The target is an ABC transmembrane type-1 domain-containing protein from Rhodobacterales, and the sequence used may represent just one domain of it. The site is a largely helical surface with an adjoining glycine-rich loop.

Target sequence: MGALLPLFRILPPLLVFYGTLLTFANIVALRNTASIGGGIDASILTELRITYLTGLVQTFDGMFYYFALAALVTAANRYLEKEFG

The starting binder is a 66-residue minibinder with two helices joined by a loop: SIREALKGYIEKQKGFIKQLKRLLRKAKSAAASGKDNPNTQKLIRDLEELIAMQEFQLEQNIAALN

Predicted structure:
């Protein structure tokens, strides 16, 4: 009880923080890959742009997964508090 | 459900990794065909790093599903 109770209270903020951190890391990696100088073949540049956009969409999908999980844990905690508190 | 959302994300992530690998093959082919330059080599290195990063994240997501 005492050892596990603080974990359930801090889990939603940790999930939001981790999801945000992972998103930032993924965006930085995507921008580094998409930041290229001259001399790259035009067909590769076109595919790189499409790939960059795909990666951005996927990165935010991943972040929203962690936010949704945080919201569910928060809702569960509130229902338990109301039912037993 | 949250598990179904994770499964869907995993499948999307697999597809993105395949897309990155296809682009990596194109970049390596361009380098081999005489279109090599420092920027092409940088792109290859960055793609390899991005793929490794995505494969690590995929592994963690699959573990979380199980």
């Amino acid at each position: 009880m005492g050892a596990l109770l603080p974990l359930f209270r801090i889990l939603p903020p940790l999930l939001v923080f981790y999801g945000t951190l992972l998103t930032f890391a993924n965006i930085v990696a995507l921008r580094n890959t998409a930041s290229i100088g001259g001399g790259i073949d035009a067909s590769i540049l076109t595919e790189l742009r499409i790939t960059y956009l795909t990666g951005l969409v996927q990165t935010f999908d991943g972040m929203f997964y962690y936010f949704a999980l945080a919201a569910l844990v928060t809702a569960a905690n509130r229902y338990l508090e109301k039912e037993f508190g | 459900s949250i598990r179904e959302a994770l499964k869907g994300y995993i499948e999307k992530q697999k597809g993105f990794i395949k897309q990155l690998k296809r682009l990596l093959r194109k970049a390596k082919s361009a380098a081999a065909s005489g279109k090599d330059n420092p920027n092409t080599q940088k792109l290859i290195r960055d793609l390899e790093e991005l793929i490794a990063m995505q494969e690590f994240q995929l592994e963690q997501n699959i573990a979380a599903l199980n």

All structures and binding effects described here are computational estimates that experiments would have to confirm. Each mutant is made from, and compared with, the best design so far, called the template. Substitution positions always refer to the binder.

The first mutant changes R to I at position 22 and L to I at position 50. R22, in the first helix, forms a salt bridge with target E47, while L50, in the second, rests on target L30. The pair comes out behind in the prediction. I22 hardly reaches E47, although I50 contacts target A29, L30 and T33. Losing the charge pair may be responsible, as may the lower helix propensity of isoleucine.

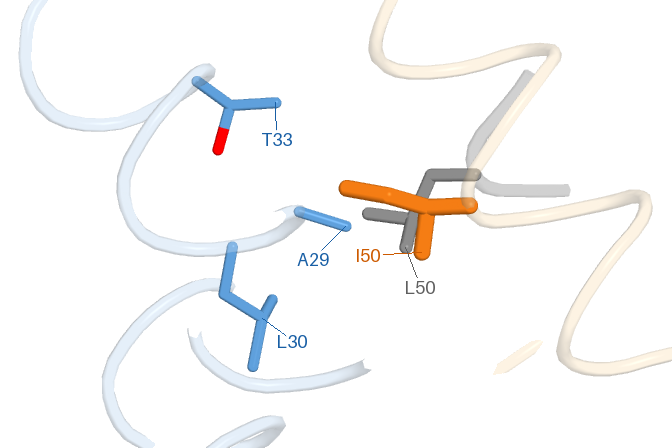
L to I at binder position 50 near target A29, L30 and T33, with the old side chain gray, the new one orange and target residues blue. In every panel, a dashed line is a polar contact in that particular model; a bond that most other predictions lack is treated as absent in the text.

R to H at position 22 is next combined with Q to S at position 57. Besides the R22 salt bridge, this involves Q57, which lies against target L22 and hydrogen-bonds to target N26. This mutant comes out far behind. H22 only grazes target E47, and S57 finds no stable partner. Both side chains are probably too short to replace the original polar contacts, though their effects cannot be separated.

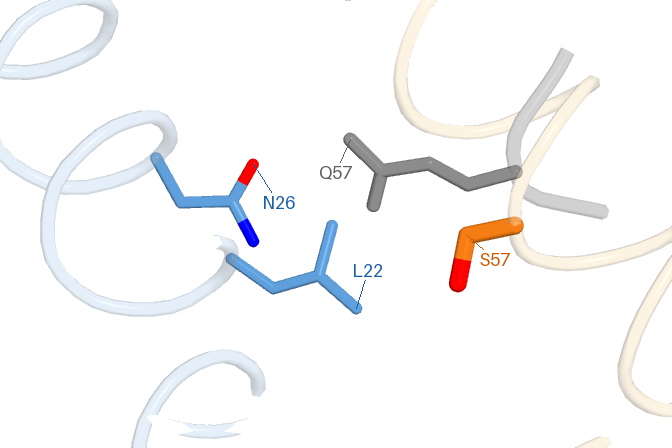
Q to S at binder position 57, with target L22 and N26.

Two substitutions in the first helix follow, F to Y at position 16 and L to Q at position 20. F16 covers target T51, T54, G55 and Q58, and L20 touches T51. The prediction is essentially unchanged, and the template is kept. Y16 covers the same patch, whereas Q20 largely leaves T51. The shallow surface around G55 appears to accept either aromatic ring.

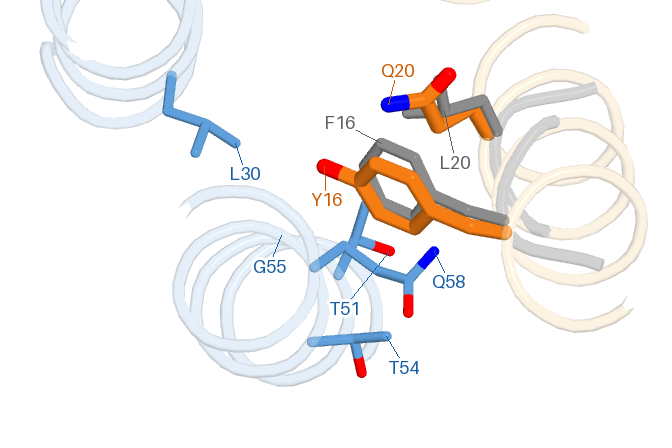
F to Y at binder position 16 and L to Q at position 20, with target L30, T51, T54, G55 and Q58.

Q to L at position 54 replaces a glutamine that hydrogen-bonds to target N26. In the prediction, it comes out behind. L54 makes little contact with N26, and binder L50 loses target L30, although binder N61 gains a hydrogen bond to target Y66. A purely nonpolar side chain may be a poor neighbor for the N26 amide.

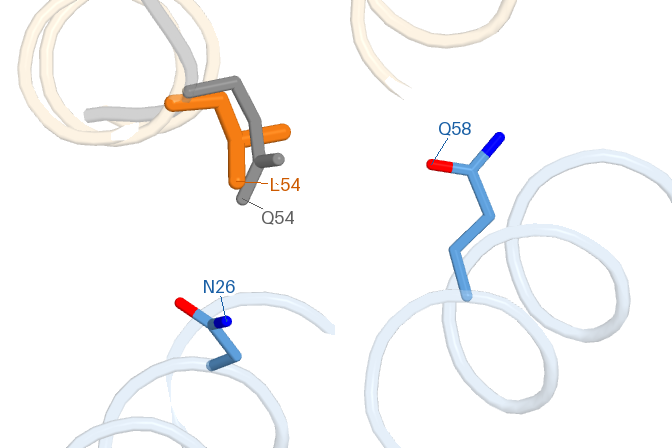
Q to L at binder position 54, with target N26 and Q58.

Another mutant pairs L to M at position 6 with L to H at position 50. These leucines lie against target Y65 and L30, respectively. Together the substitutions come out well behind the template. M6 retains Y65 and H50 touches target A29 and L30, but binder L20 and L47 lose their contacts. A polar imidazole may suit this nonpolar patch poorly, although methionine could share the cost.

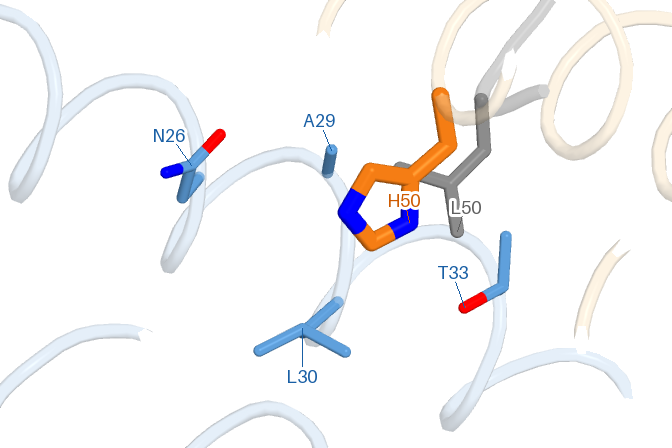
L to H at binder position 50, with target N26, A29, L30 and T33.

R to E at position 22 and K to F at position 26 alter both residues that form salt bridges with target E47. K26 also leans on target I44. The prediction puts this mutant far behind, and no reliable binding arrangement emerges. New contacts therefore cannot be assigned, but removing two positive charges and placing a negative one near E47 plausibly turns attraction into repulsion.

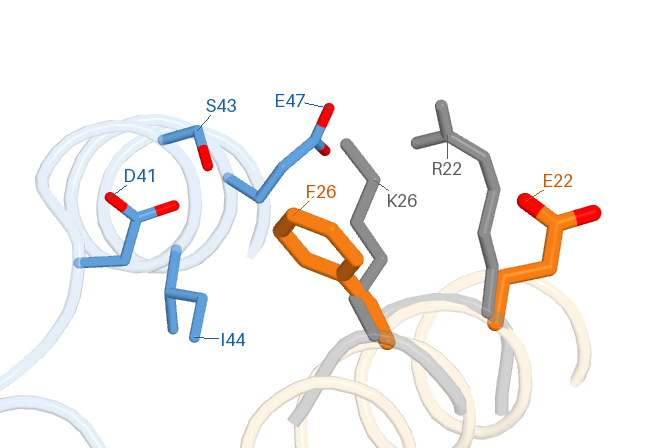
R to E at binder position 22 and K to F at position 26, with target D41, S43, I44 and E47.

Y to Q at position 9 is tested with L to K at position 23. Y9 lies across target Q58, D61 and G62, and L23 sits among target I44, E47 and L48. This combination comes out behind by a wide margin. Here too the binder cannot be placed with confidence. Both substitutions remove hydrophobic surface, and lysine may be costly to bury beside I44 and L48 despite the nearby glutamate.

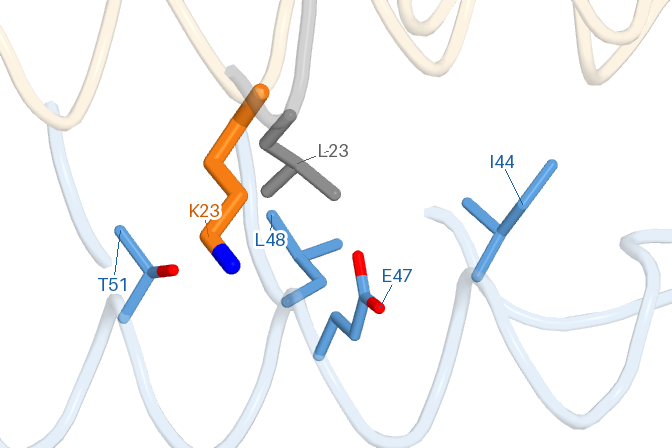
L to K at binder position 23, with target I44, E47, L48 and T51.

K to R at position 26 changes only the lysine that touches target I44 and pairs with target E47. The mutant comes out level with the template and is not adopted. R26 keeps both interactions and adds a hydrogen bond to target S43. A long, positive side chain seems sufficient, with no evident return on the extra bond.

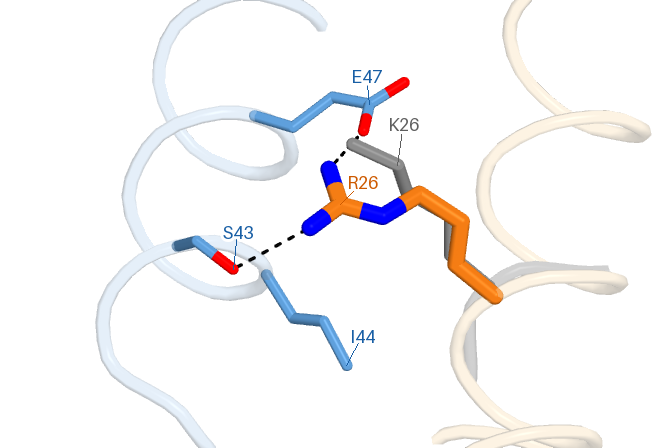
K to R at binder position 26, with target S43, I44 and E47.

In the second helix, L to A at position 47 shortens a side chain that rests on target T33. The alanine mutant comes out behind. A47 scarcely reaches the threonine, suggesting that the bulk of leucine helps fill the interface or supports the packing of the binder's own helices.

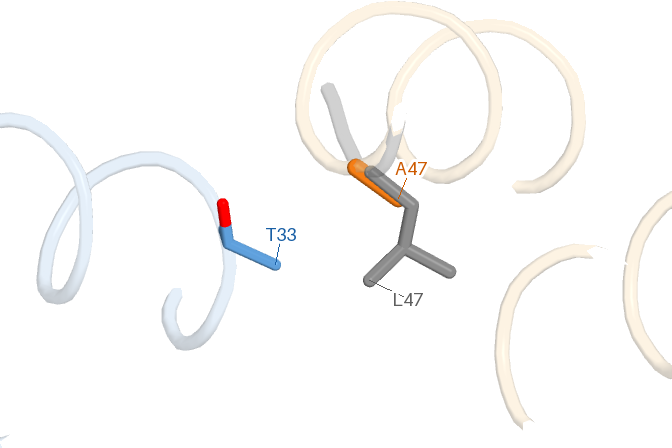
L to A at binder position 47, with target T33.

Q to I at position 19 replaces a residue that both contacts target T51 and hydrogen-bonds to it. The prediction places this substitution behind the template. I19 still touches T51 but cannot form the hydrogen bond, and neighboring binder L20 loses its contact. The threonine hydroxyl probably favors a polar partner here.

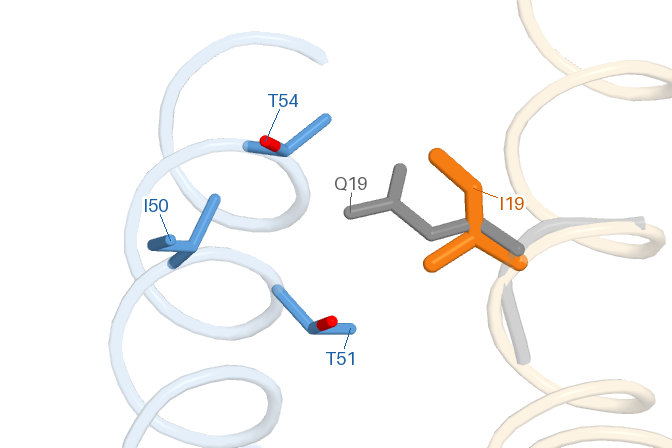
Q to I at binder position 19, with target I50, T51 and T54.

The next mutant carries K to Y at position 12 and A to I at position 27. K12 forms a salt bridge with target D61, while A27 is only marginally in contact with target I44. It comes out far behind in the prediction. Y12 lies against target T54 and Q58 instead, and I27 reaches I44, but the salt bridges from binder positions 12 and 22 both disappear. The added packing apparently fails to make up for them, though neither substitution is tested alone.

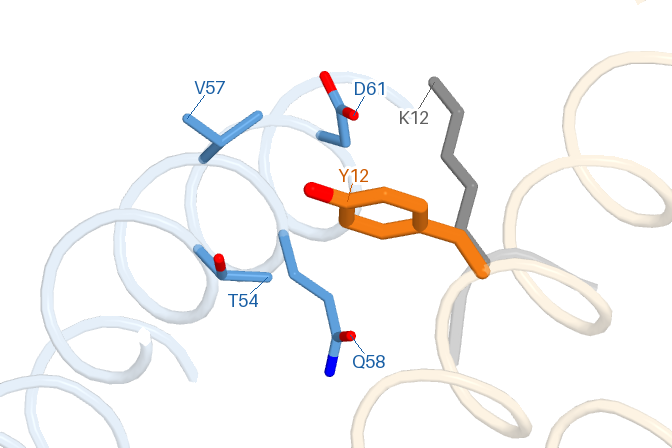
K to Y at binder position 12, with target T54, V57, Q58 and D61.

Y to L at position 9 exchanges the ring lying over target Q58, D61 and G62 for an aliphatic side chain. This mutant comes out ahead in the prediction and becomes the template. L9 keeps D61 and G62 and trades Q58 for target Y65. Leucine may fit the space above the glycine better while gaining a hydrophobic contact with the tyrosine ring. That reading also fits the earlier poor showing of glutamine, although a second substitution accompanied it.

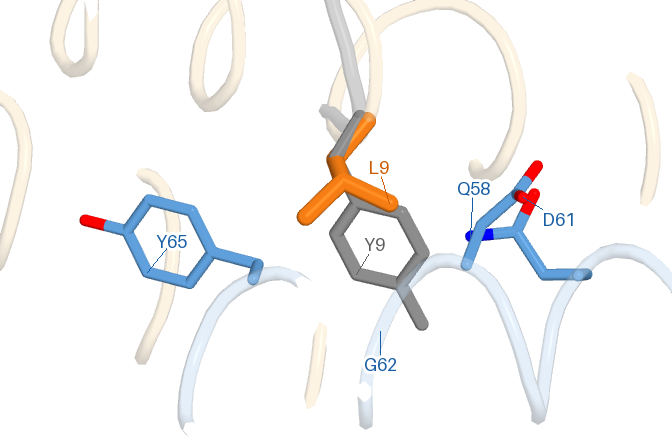
Y to L at binder position 9, with target Q58, D61, G62 and Y65.

In and just after the binder's loop, N to Y at position 37 is combined with N to Y at position 39. The asparagines hydrogen-bond to the backbone of target G39 and G38, respectively, and N39 also touches target G37 and I40. The result is about even, so the template stays. Y37 spreads over target G39, I40 and D41, and Y39 makes a backbone-to-backbone hydrogen bond with G39. Binder K35, however, loses its salt bridge with D41, and these gains and losses may cancel.

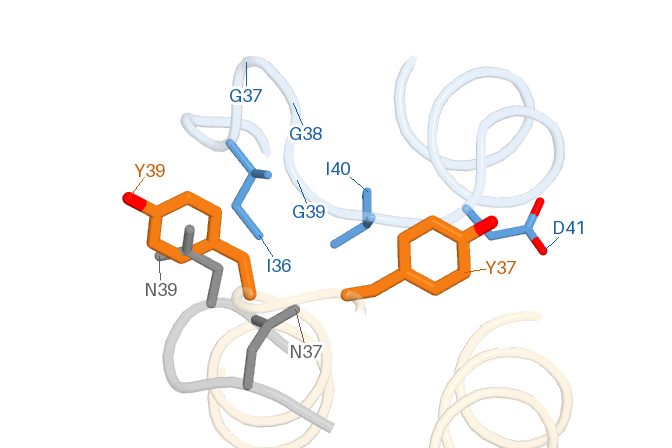
N to Y at binder positions 37 and 39, with the target loop from I36 to D41.

D to K at position 46 is paired with Q to H at position 54. D46 touches target T33, and Q54 hydrogen-bonds to target N26. The mutant comes out ahead, and both substitutions enter the template. K46 contacts target T33 and I36, binder N39 and K42 also reach I36, and binder L43 gains target I40. H54 has little contact with N26, so that hydrogen bond is dispensable in this combination, and its loss may not fully explain the earlier leucine result. Closer packing around I36 is a plausible source of the gain, but neither substitution can be credited individually.

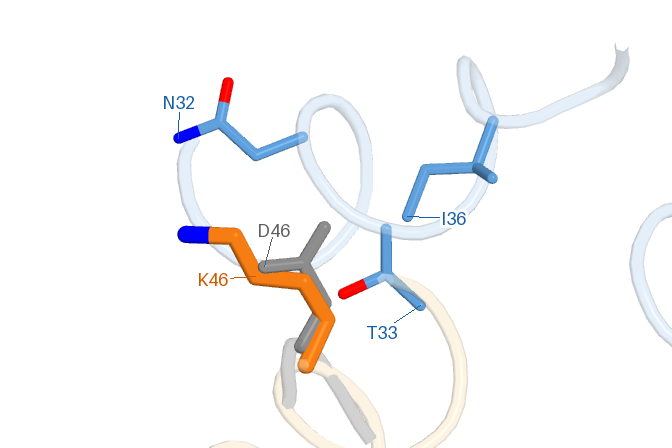
D to K at binder position 46, with target N32, T33 and I36.

N to S at position 39 shortens a residue that now touches target I36, G38 and I40 and hydrogen-bonds to the G38 backbone. The prediction shows no clear difference, and asparagine is retained. S39 preserves the hydrogen bond and the I40 contact, suggesting that a small polar residue is adequate here.

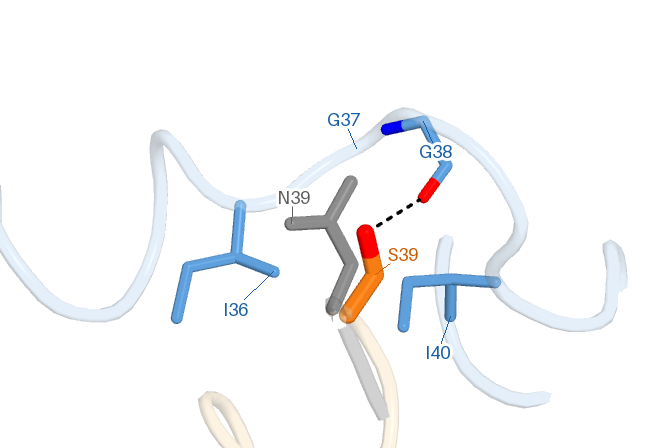
N to S at binder position 39, with target I36, G37, G38 and I40.

At the start of the first helix, I to P at position 2 changes a residue lying against target Y65, L69 and L72. Proline comes out ahead in the prediction and is carried forward. P2 keeps the two leucines but loses Y65, so the contacts alone do not explain the gain. Proline is often well accommodated in the first turn of a helix and may stiffen this end while remaining nonpolar.

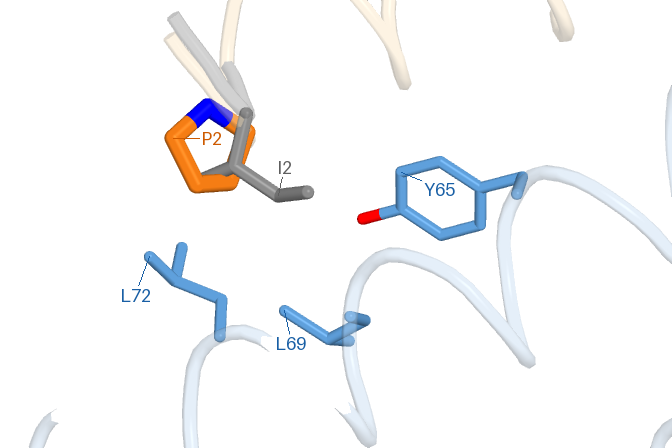
I to P at binder position 2, with target Y65, L69 and L72.

K to R at position 26 is then revisited in the updated template, where the lysine touches target I44 and pairs with target E47. Once again the mutant comes out level, and lysine stays. R26 preserves these interactions and hydrogen-bonds to target S43, as before, supporting the view that the two basic residues are interchangeable here.

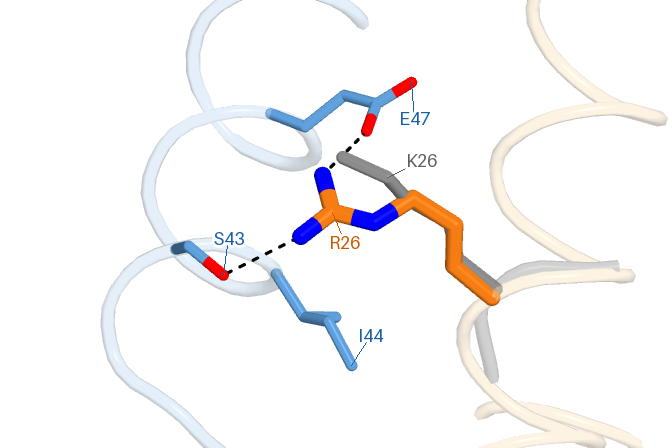
K to R at binder position 26 in the updated template, with target S43, I44 and E47.

The best design overall carries I to P at position 2, Y to L at position 9, D to K at position 46 and Q to H at position 54. It comes out far ahead of the starting binder in the prediction, with a confidently modelled interface.

Final sequence: SPREALKGLIEKQKGFIKQLKRLLRKAKSAAASGKDNPNTQKLIRKLEELIAMHEFQLEQNIAALN

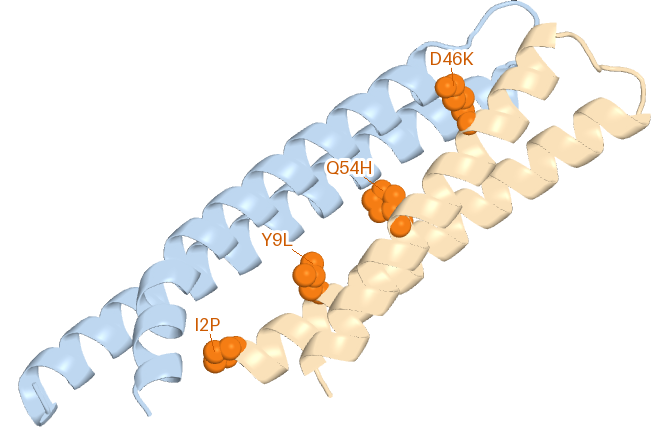
The whole final complex, with the target pale blue, the binder pale orange and side chains that differ from the start as orange spheres.

For this target, the predictions favor a hydrophobic binding face flanked by positive charges. In the binder's first helix, that means proline at position 2 against target L69 and L72, leucines at 6 and 9 against target Y65, an aromatic ring at 16 over target G55, and leucine at 23 beside target L48. Binder position 19 prefers a hydrogen-bonding partner for target T51, position 12 a lysine for target D61, and position 26 either lysine or arginine for target E47. In the second helix, the favored design has leucines at 43, 47 and 50 along the target surface formed by A29, T33, I36 and I40, glutamine at 57 for target N26, and lysine at 46 together with histidine at 54. Binder positions 37 and 39 are more permissive.

The clearest substitutions to avoid, each tested alone, are isoleucine at binder position 19, alanine at 47 and leucine at 54. Evidence from paired substitutions also argues against removing positive charge at 12, 22 or 26, placing polar residues at 9, 23 or 50, and shortening the side chain at 57. Additional contacts do not by themselves bring better predicted binding.